Mutations in an antibody Fv against a TIGR02450 family Trp-rich protein

The starting design is an antibody Fv that sits across the strands and adjoining loops of its target, a TIGR02450 family Trp-rich protein from Pseudomonadota. The structures and all effects on binding come from prediction, so they are plausible estimates rather than measurements.

Target: MDAMTTKPAPVPRLSPRKLRLSKWTAVAPSNKEKHFLVVELVEPVREGGVVEEIVLEAVHSRRRQTMPWRALTDAASWRQGWL

Starting design: VH: EVQLVQSGAEVKKPGASVKVSCKASGYTFTRYYMHWVRQAPGQGLEWIGGINPEDGETKYRRKFQGRVTMTADTSTSTVYMELSSLRSEDTAVYYCTRGTPTPSSSALLYWGQGTLVTVSS VL: DVQVTQSPSSLSASVGDRVTITCRSSQSFSSGPFPSGLSWYLHKPGKAPQLLIYGASWRFSGVPDRFSGSGSGTDFTLTISSLQPEDFATYYCLQVYGGTYTFGQGTKVEIK

Computed backbone of the complex, before any changes:
């Protein structure tokens, strides 16, 4: 690592088509919802199109929410796995 | 390809009702919420409400509660919005737009072509 | 109910100008780890609204990179870095919370 340049650590690459059934931990939980499972991909209209959104289910409440999959790349909010 | 095709323009008198249809194709109809949005002349976009076609559950904006009814017919993949006790301020273009598998979504990507409803005496 | 206010209500600009439109919600809807349900739309008469930005900052596929979104909490911004002839339209932000959808009142961008 070159100390003369402040290059951020690489963000893990996510493949949205491989996110189904992946496990996630909210860094700052609310409503007693810490652990989540990606239960669905919101499919694009065309085959081979871009997946934009995913459906997460909170393990505790079974409540489902839709969000952009790219939100999972925000390490201040999400960690991969059930930690 | 997702398509939402709406019924044609309507002209109504005050006090009447209108029922606008939205026929969906290109996706699994029951998996996605459907929403209705309108725009009156010279006004902005206004959300009216939404329906889960799987079980028929609805949520309406408070100002429309009691005047709007949304229904879904899974055999024809069609959602309906009926607005009663029409007033001149209900004159607008009405759009259906597909949501996501949950009540909230981050985006509304797919829109019908719009249906003009004119309320005049 | 949530109130969503856009600024300005209208503006006049020339091709090539940088345009900034703001959207303010009456309360913050960032709950826990989920991003804001804030999106931006372009709307021209006789056409359905077109999505530009979703999740406050992500550009929808195919939208030109001159469009960008930013903000969090209650304050959000749409920026058009170099206005093009096809960009003269009315722009709406949309806040989604608890299954309720609230549009801003719109910002009309007119040719100077």
């Amino acid at each position: 690592m070159d100390a003369m340049t402040t290059k951020p650590a690489p963000v893990p690459r996510l493949s949205p088509r491989k996110l189904r059934l992946s496990k996630w931990t909210a860094v700052a939980p609310s409503n007693k919802e810490k652990h989540f499972l990606v239960v669905e991909l919101v499919e694009p209209v065309r085959e081979g199109g871009v997946v934009e959104e995913i459906v997460l289910e909170a393990v505790h409440s079974r409540r489902r929410q839709t969000m952009p999959w790219r939100a999972l790349t925000d390490a201040a909010s999400w960690r991969q796995g059930w930690l | 390809e997702v398509q939402l095709v709406q019924s044609g323009a309507e002209v109504k008198k005050p006090g009447a009702s209108v029922k606008v249809s939205c026929k969906a194709s290109g996706y699994t109809f029951t998996r996605y919420y459907m929403h209705w949005v309108r725009q009156a002349p010279g006004q902005g976009l206004e959300w009216i409400g939404g329906i889960n076609p799987e079980d028929g559950e609805t949520k309406y904006r408070r100002k429309f509660q009691g005047r709007v009814t949304m229904t879904a017919d899974t055999s024809t993949s069609t959602v309906y919005m009926e607005l009663s006790s029409l007033r001149s301020e209900d004159t607008a273009v009405y759009y259906c737009t597909r949501g996501t598998p949950t009540p909230s979504s981050s985006a509304l990507l797919y829109w019908g072509q719009g249906t003009l409803v004119t309320v005049s005496s | 109910d949530v109130q969503v206010t856009q600024s300005p209500s209208s503006l006049s600009a020339s091709v090539g100008d940088r345009v900034t439109i703001t959207c303010r919600s009456s309360q913050s809807f960032s709950s826990g780890p989920f991003p804001s349900g804030l999106s931006w739309y372009l709307h021209k008469p006789g056409k359905a609204p077109q999505l530009l930005i979703y999740g406050a900052s992500w550009r929808f596929s195919g939208v030109p990179d001159r469009f960008s979104g930013s903000g969090s909490g209650t304050d959000f911004t749409l920026t058009i870095s170099s206005l093009q002839p096809e960009d003269f339209a009315t722009y709406y932000c949309l806040q989604v919370y608890g299954g309720t959808y609230t549009f801003g009142q719109g910002t009309k961008v007119e040719i100077k």

Numbering is sequential along each chain, and binder residues are marked heavy or light. In CDR-H3, heavy T100 and T102 hydrogen bond to target T66, heavy P101 rests on target V55, and heavy S106 hydrogen bonds to target E53. Heavy R31 forms a salt bridge with target E40. From CDR-L1, light F34 lies against target F36, Q65, M67 and W78, while light Y54 and W58 cover the area around target P68.

1. With heavy T102S and light F34Y installed, the Fv is predicted to be a far poorer binder. The original threonine packs against target R64 and Q65, and the phenylalanine occupies a largely hydrophobic patch. Removing a methyl from one and adding a hydroxyl to the other could disturb either site, but the variant cannot be placed reliably, so its contacts are unknown.

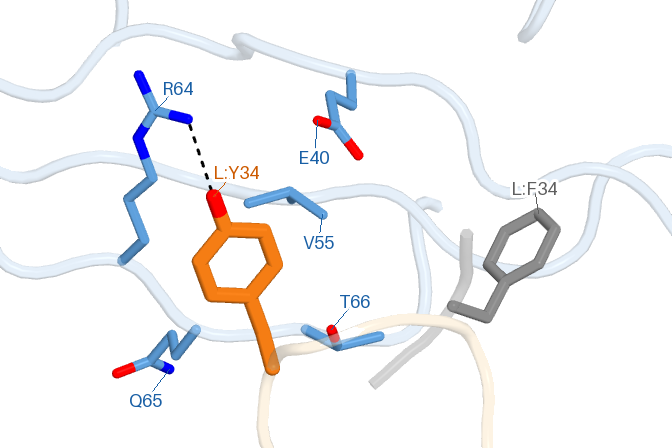
Light F34Y near target V55, Q65 and T66, with the old binder laid onto the new pose, the old side chain gray, the new one orange and target residues blue. Here and below, any dashes link polar atoms that lie close in one sampled model; the text counts only contacts that most of the models share.

2. The modelled interface for heavy S106R with light F34H is much worse than that of the current lead, still the starting design. No dependable pose emerges. Arginine may not fit where serine hydrogen bonds to target E53, and histidine is a more polar partner than phenylalanine for target F36, M67 and W78.

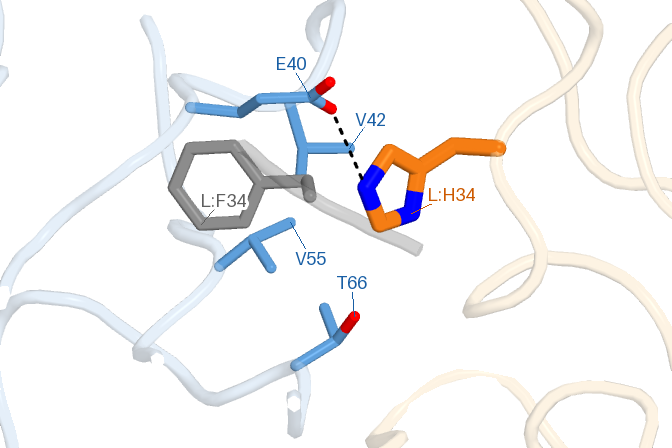
Light F34H with target E40, V42, V55 and T66, the old binder superposed on the new pose.

3. The light S31N/F34V variant is expected to bind less tightly than the current lead. Light N31 packs against target Q65, where the serine only grazed target S30. Light V34 keeps target Q65 and M67 but no longer reaches F36 or W78, and light P33 loses its backbone hydrogen bond to target W78. Valine is probably too short to span this patch.

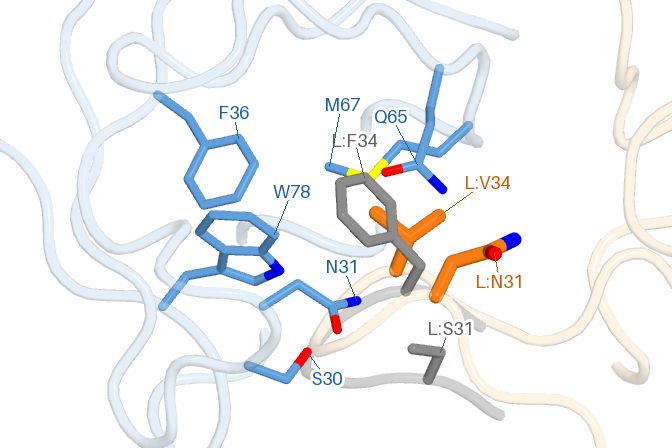
Light S31N/F34V with target S30, F36, Q65, M67 and W78.

4. For heavy Y32R with light F34I, predicted affinity is far lower than the current lead's. Two aromatic rings go at once, the heavy one from target V42 and the light one from the patch around target F36. With no trustworthy placement of the variant, the blame cannot be divided.

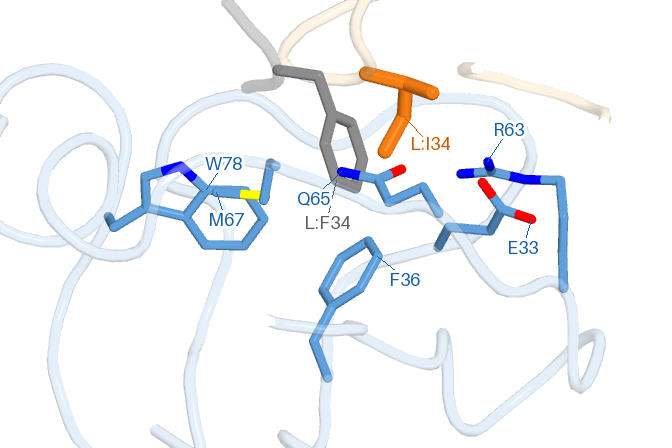
Light F34I with target F36, Q65, M67 and W78.

5. Against the current lead, heavy L109F with light S30Y raises predicted affinity, and both mutations are carried forward. The leucine had no persistent target contact, whereas heavy F109 packs against target E52 and E53, plausibly using their aliphatic stems. Light position 30 makes no lasting contact before or after. The contacts point to the phenylalanine, though it is not tested alone.

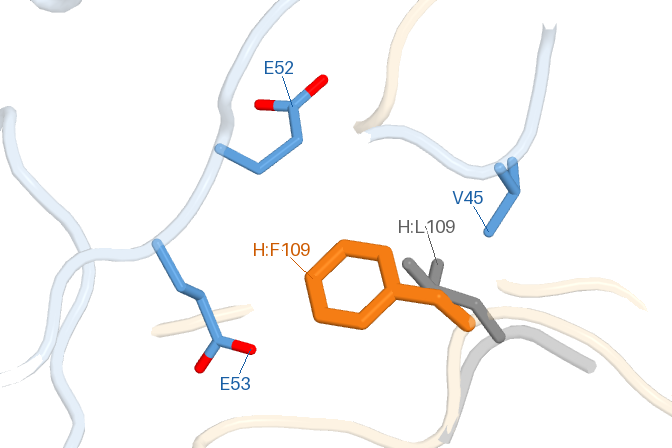
Heavy L109F with target V45, E52 and E53.

6. With heavy T102R and light S61E in place, the Fv is expected to be a much weaker binder, and its pose is uncertain. In the starting design heavy T102 lies against target R64, so arginine there may meet a like charge. Light S61 now only brushes target R46 and E52, and glutamate could be repelled by the latter.

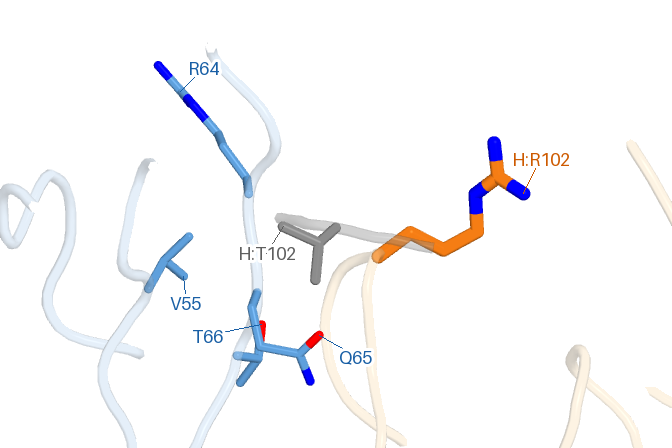
Heavy T102R with target V55, R64, Q65 and T66.

7. The computed interface for heavy Y32N/R98Y with light F34Y is far worse than the current lead's. Heavy Y32 and R98 both hydrogen bond to the backbone of target E43 in the lead, and light F34 holds its hydrophobic patch. Disturbing both regions may be too much, but there is no reliable pose to show what the replacements do.

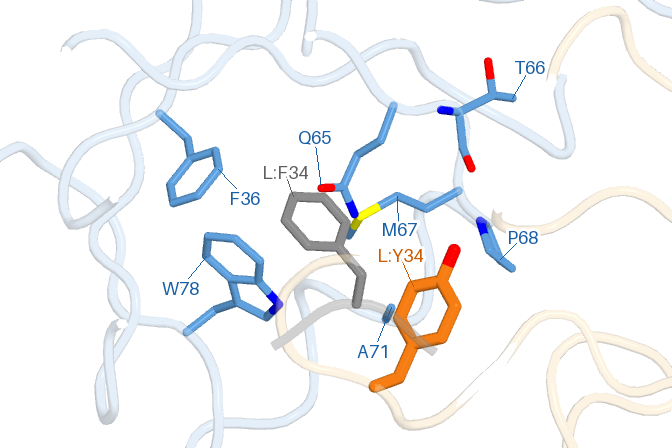
Light F34Y with target F36, Q65, M67, P68 and W78.

8. The variant with heavy S104E/F109E and light S61A is predicted to bind far less tightly than the current lead. Heavy E109 trades the ring's packing for a negative charge beside target E53, and heavy S106 loses its hydrogen bonds to that residue and its contact with target P68. Repulsion is a reasonable explanation, since the two replaced serines had only marginal contacts to lose.

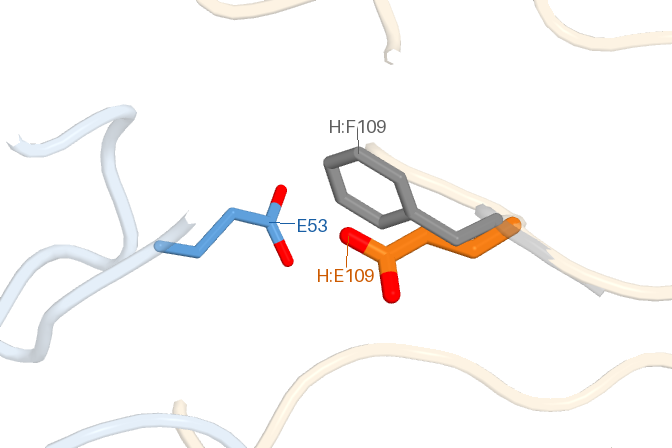
Heavy F109E and target E53, the old binder superposed on the new pose.

9. For heavy F109K with light S57N, computed affinity is far below the current lead's. The lysine does form a salt bridge with target E53, while light position 57 stays out of steady contact. The pose shifts, adding contacts at target T66 and R63, but heavy V2 leaves target V45, and heavy R98 and S106 lose hydrogen bonds to target E43 and E53, respectively. A complementary charge seems a poor substitute for the ring's packing.

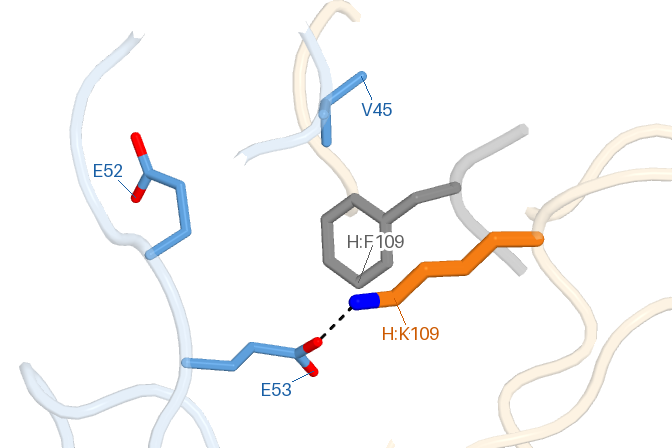
Heavy F109K with target V45, E52 and E53.

10. Relative to the current lead, heavy P103K with light V96T/G98S increases predicted affinity, and all three are kept. Heavy K103 packs against target R64, where proline had no stable contact. Neither light position engages the target. The Fv also shifts: heavy E1 gains a salt bridge with target R46, and heavy T28 and R31 gain hydrogen bonds to target E43 and L41, while heavy R98, T100 and T102 give up contacts. Removing the proline may let CDR-H3 settle differently, but the light mutations could contribute indirectly.

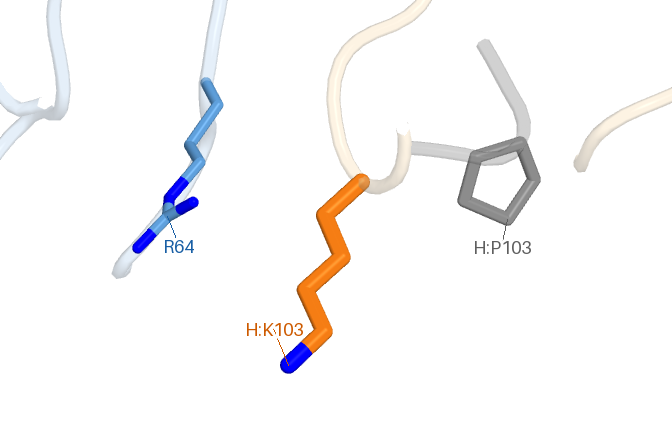
Heavy P103K and target R64, the old binder superposed on the new pose.

11. With heavy S104Y/S105K and light Y30S installed, the Fv is modelled as a far poorer binder. In the lead's new pose, heavy S104 packs against target V55 and R64 and hydrogen bonds to T66. Tyrosine, presumably too large, only skims R64. Heavy K105 gains a backbone hydrogen bond to target Q65 but brings its charge near R63. Light Y30 now rests on target N31 and R63, and serine loses both contacts.

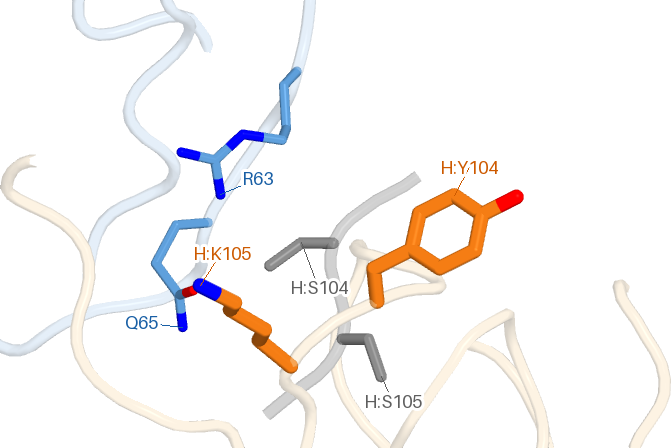
Heavy S104Y/S105K with target R63 and Q65, the old binder superposed on the new pose.

12. The predicted interface for heavy S104M with light F34I is much worse than the current lead's. Methionine lies against target R63, giving up the serine's site and its hydrogen bonds to target T66. Isoleucine keeps much of the hydrophobic patch but loses target E33, R64 and a backbone hydrogen bond to R63. Heavy E1 also loses its salt bridge, so the cost may be spread widely.

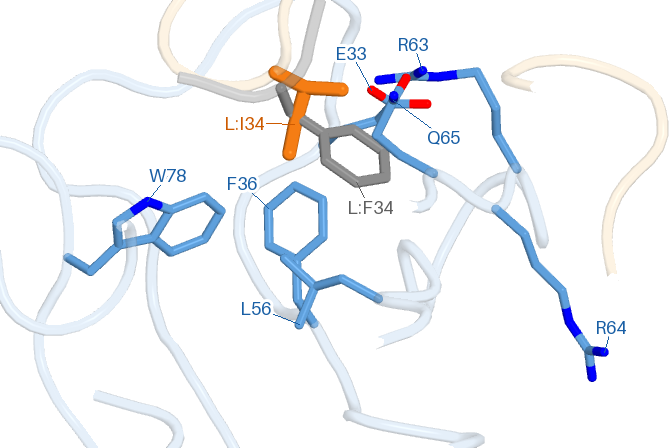
Light F34I with target E33, F36, L56, R63, Q65 and W78.

13. The variant with heavy S104T and light P35N is expected to bind more tightly than the current lead, and replaces it. Threonine keeps a hydrogen bond to target T66 and the packing on V55 and R64, and adds Q65, which suggests room for a methyl beside the hydroxyl. Light N35 retains the backbone hydrogen bond to target Q65 but not the one to R63. Elsewhere, light Y30 gains hydrogen bonds to target S30, while light P33 leaves target S77 and W78. Either mutation could account for the gain.

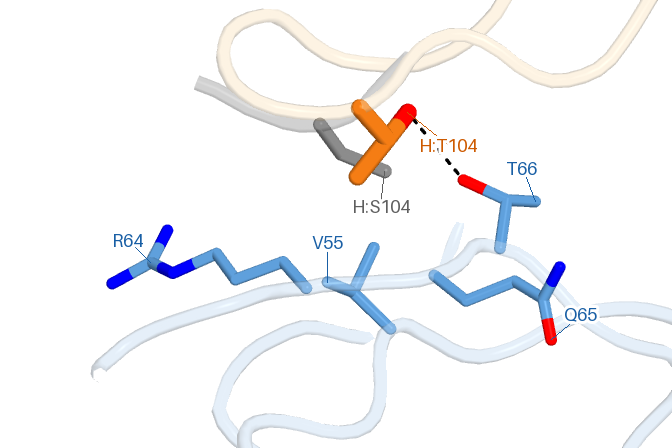
Heavy S104T with target V55, R64, Q65 and T66.

14. Against the current lead, light Y30F/G32E/S61T lowers predicted affinity. Light Y30 hydrogen bonds to target S30 and E33 and packs against N31, E33 and R63. Phenylalanine holds none of these, so the hydroxyl probably anchors the ring. Light E32 adds a backbone hydrogen bond to target S30, apparently too little to compensate, and light T61 touches target E52 as serine did.

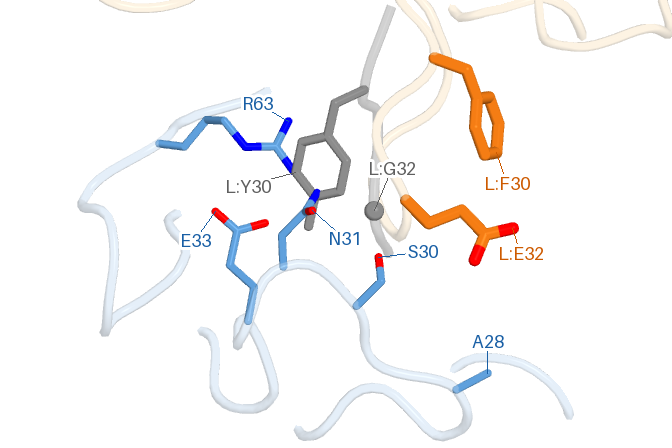
Light Y30F/G32E with target S30, N31, E33 and R63.

15. For heavy R31V/T104W with light Y30Q, expected affinity is far lower than the current lead's. None of the new side chains keeps a stable contact. Valine forfeits the salt bridges to target E40 and E43, tryptophan seems too bulky for the threonine's site by target V55 and T66, and glutamine fails to reproduce the tyrosine's hold on the loop around target S30.

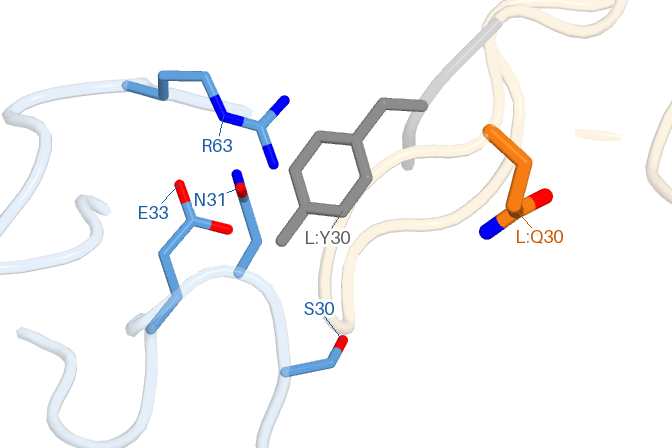
Light Y30Q with target S30, N31, E33 and R63.

The best design is variant 13, which carries heavy P103K/S104T/L109F and light S30Y/P35N/V96T/G98S. It is predicted to bind far better than the starting design, and its interface is modelled with confidence.

Final design: VH: EVQLVQSGAEVKKPGASVKVSCKASGYTFTRYYMHWVRQAPGQGLEWIGGINPEDGETKYRRKFQGRVTMTADTSTSTVYMELSSLRSEDTAVYYCTRGTPTKTSSALFYWGQGTLVTVSS VL: DVQVTQSPSSLSASVGDRVTITCRSSQSFYSGPFNSGLSWYLHKPGKAPQLLIYGASWRFSGVPDRFSGSGSGTDFTLTISSLQPEDFATYYCLQTYSGTYTFGQGTKVEIK

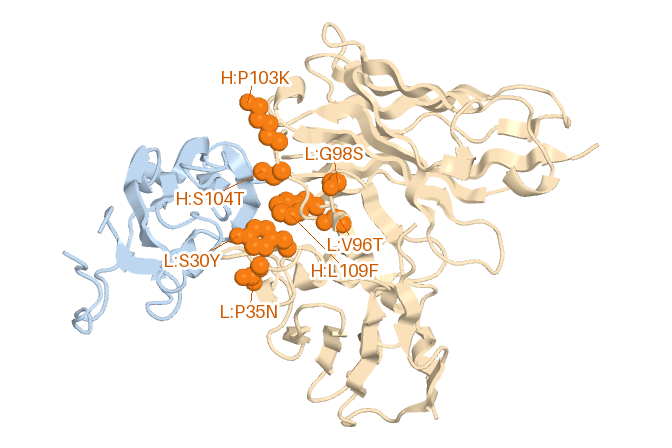
The final complex, with the target pale blue, the binder pale orange and side chains that differ from the start as orange spheres.

The predictions favor a binder that covers the target strand from R63 to P68 and holds the regions on either side, although every mutation came with others and preferences at single positions are inferences. At the center, they favor a small hydroxyl-bearing residue at heavy 104, serine or threonine, against target V55 and T66, supported by heavy P101. Heavy K103 is accommodated beside target R64 despite the like charge. Phenylalanine suits heavy 109, against target E53 and T66, and light 34, against target F36, L56 and M67, while light Y54 and W58 cover target M67 and P68. On the flanks, heavy R31 and Y32 engage the acidic stretch from target E40 to E43, and light Y30 offers both ring and hydroxyl to the loop from target S30 to E33. The predictions argue against bulky residues at heavy 104, either charge at heavy 109, aliphatic or more polar replacements at light 34, and giving up heavy R31, Y32 or T102, or light Y30.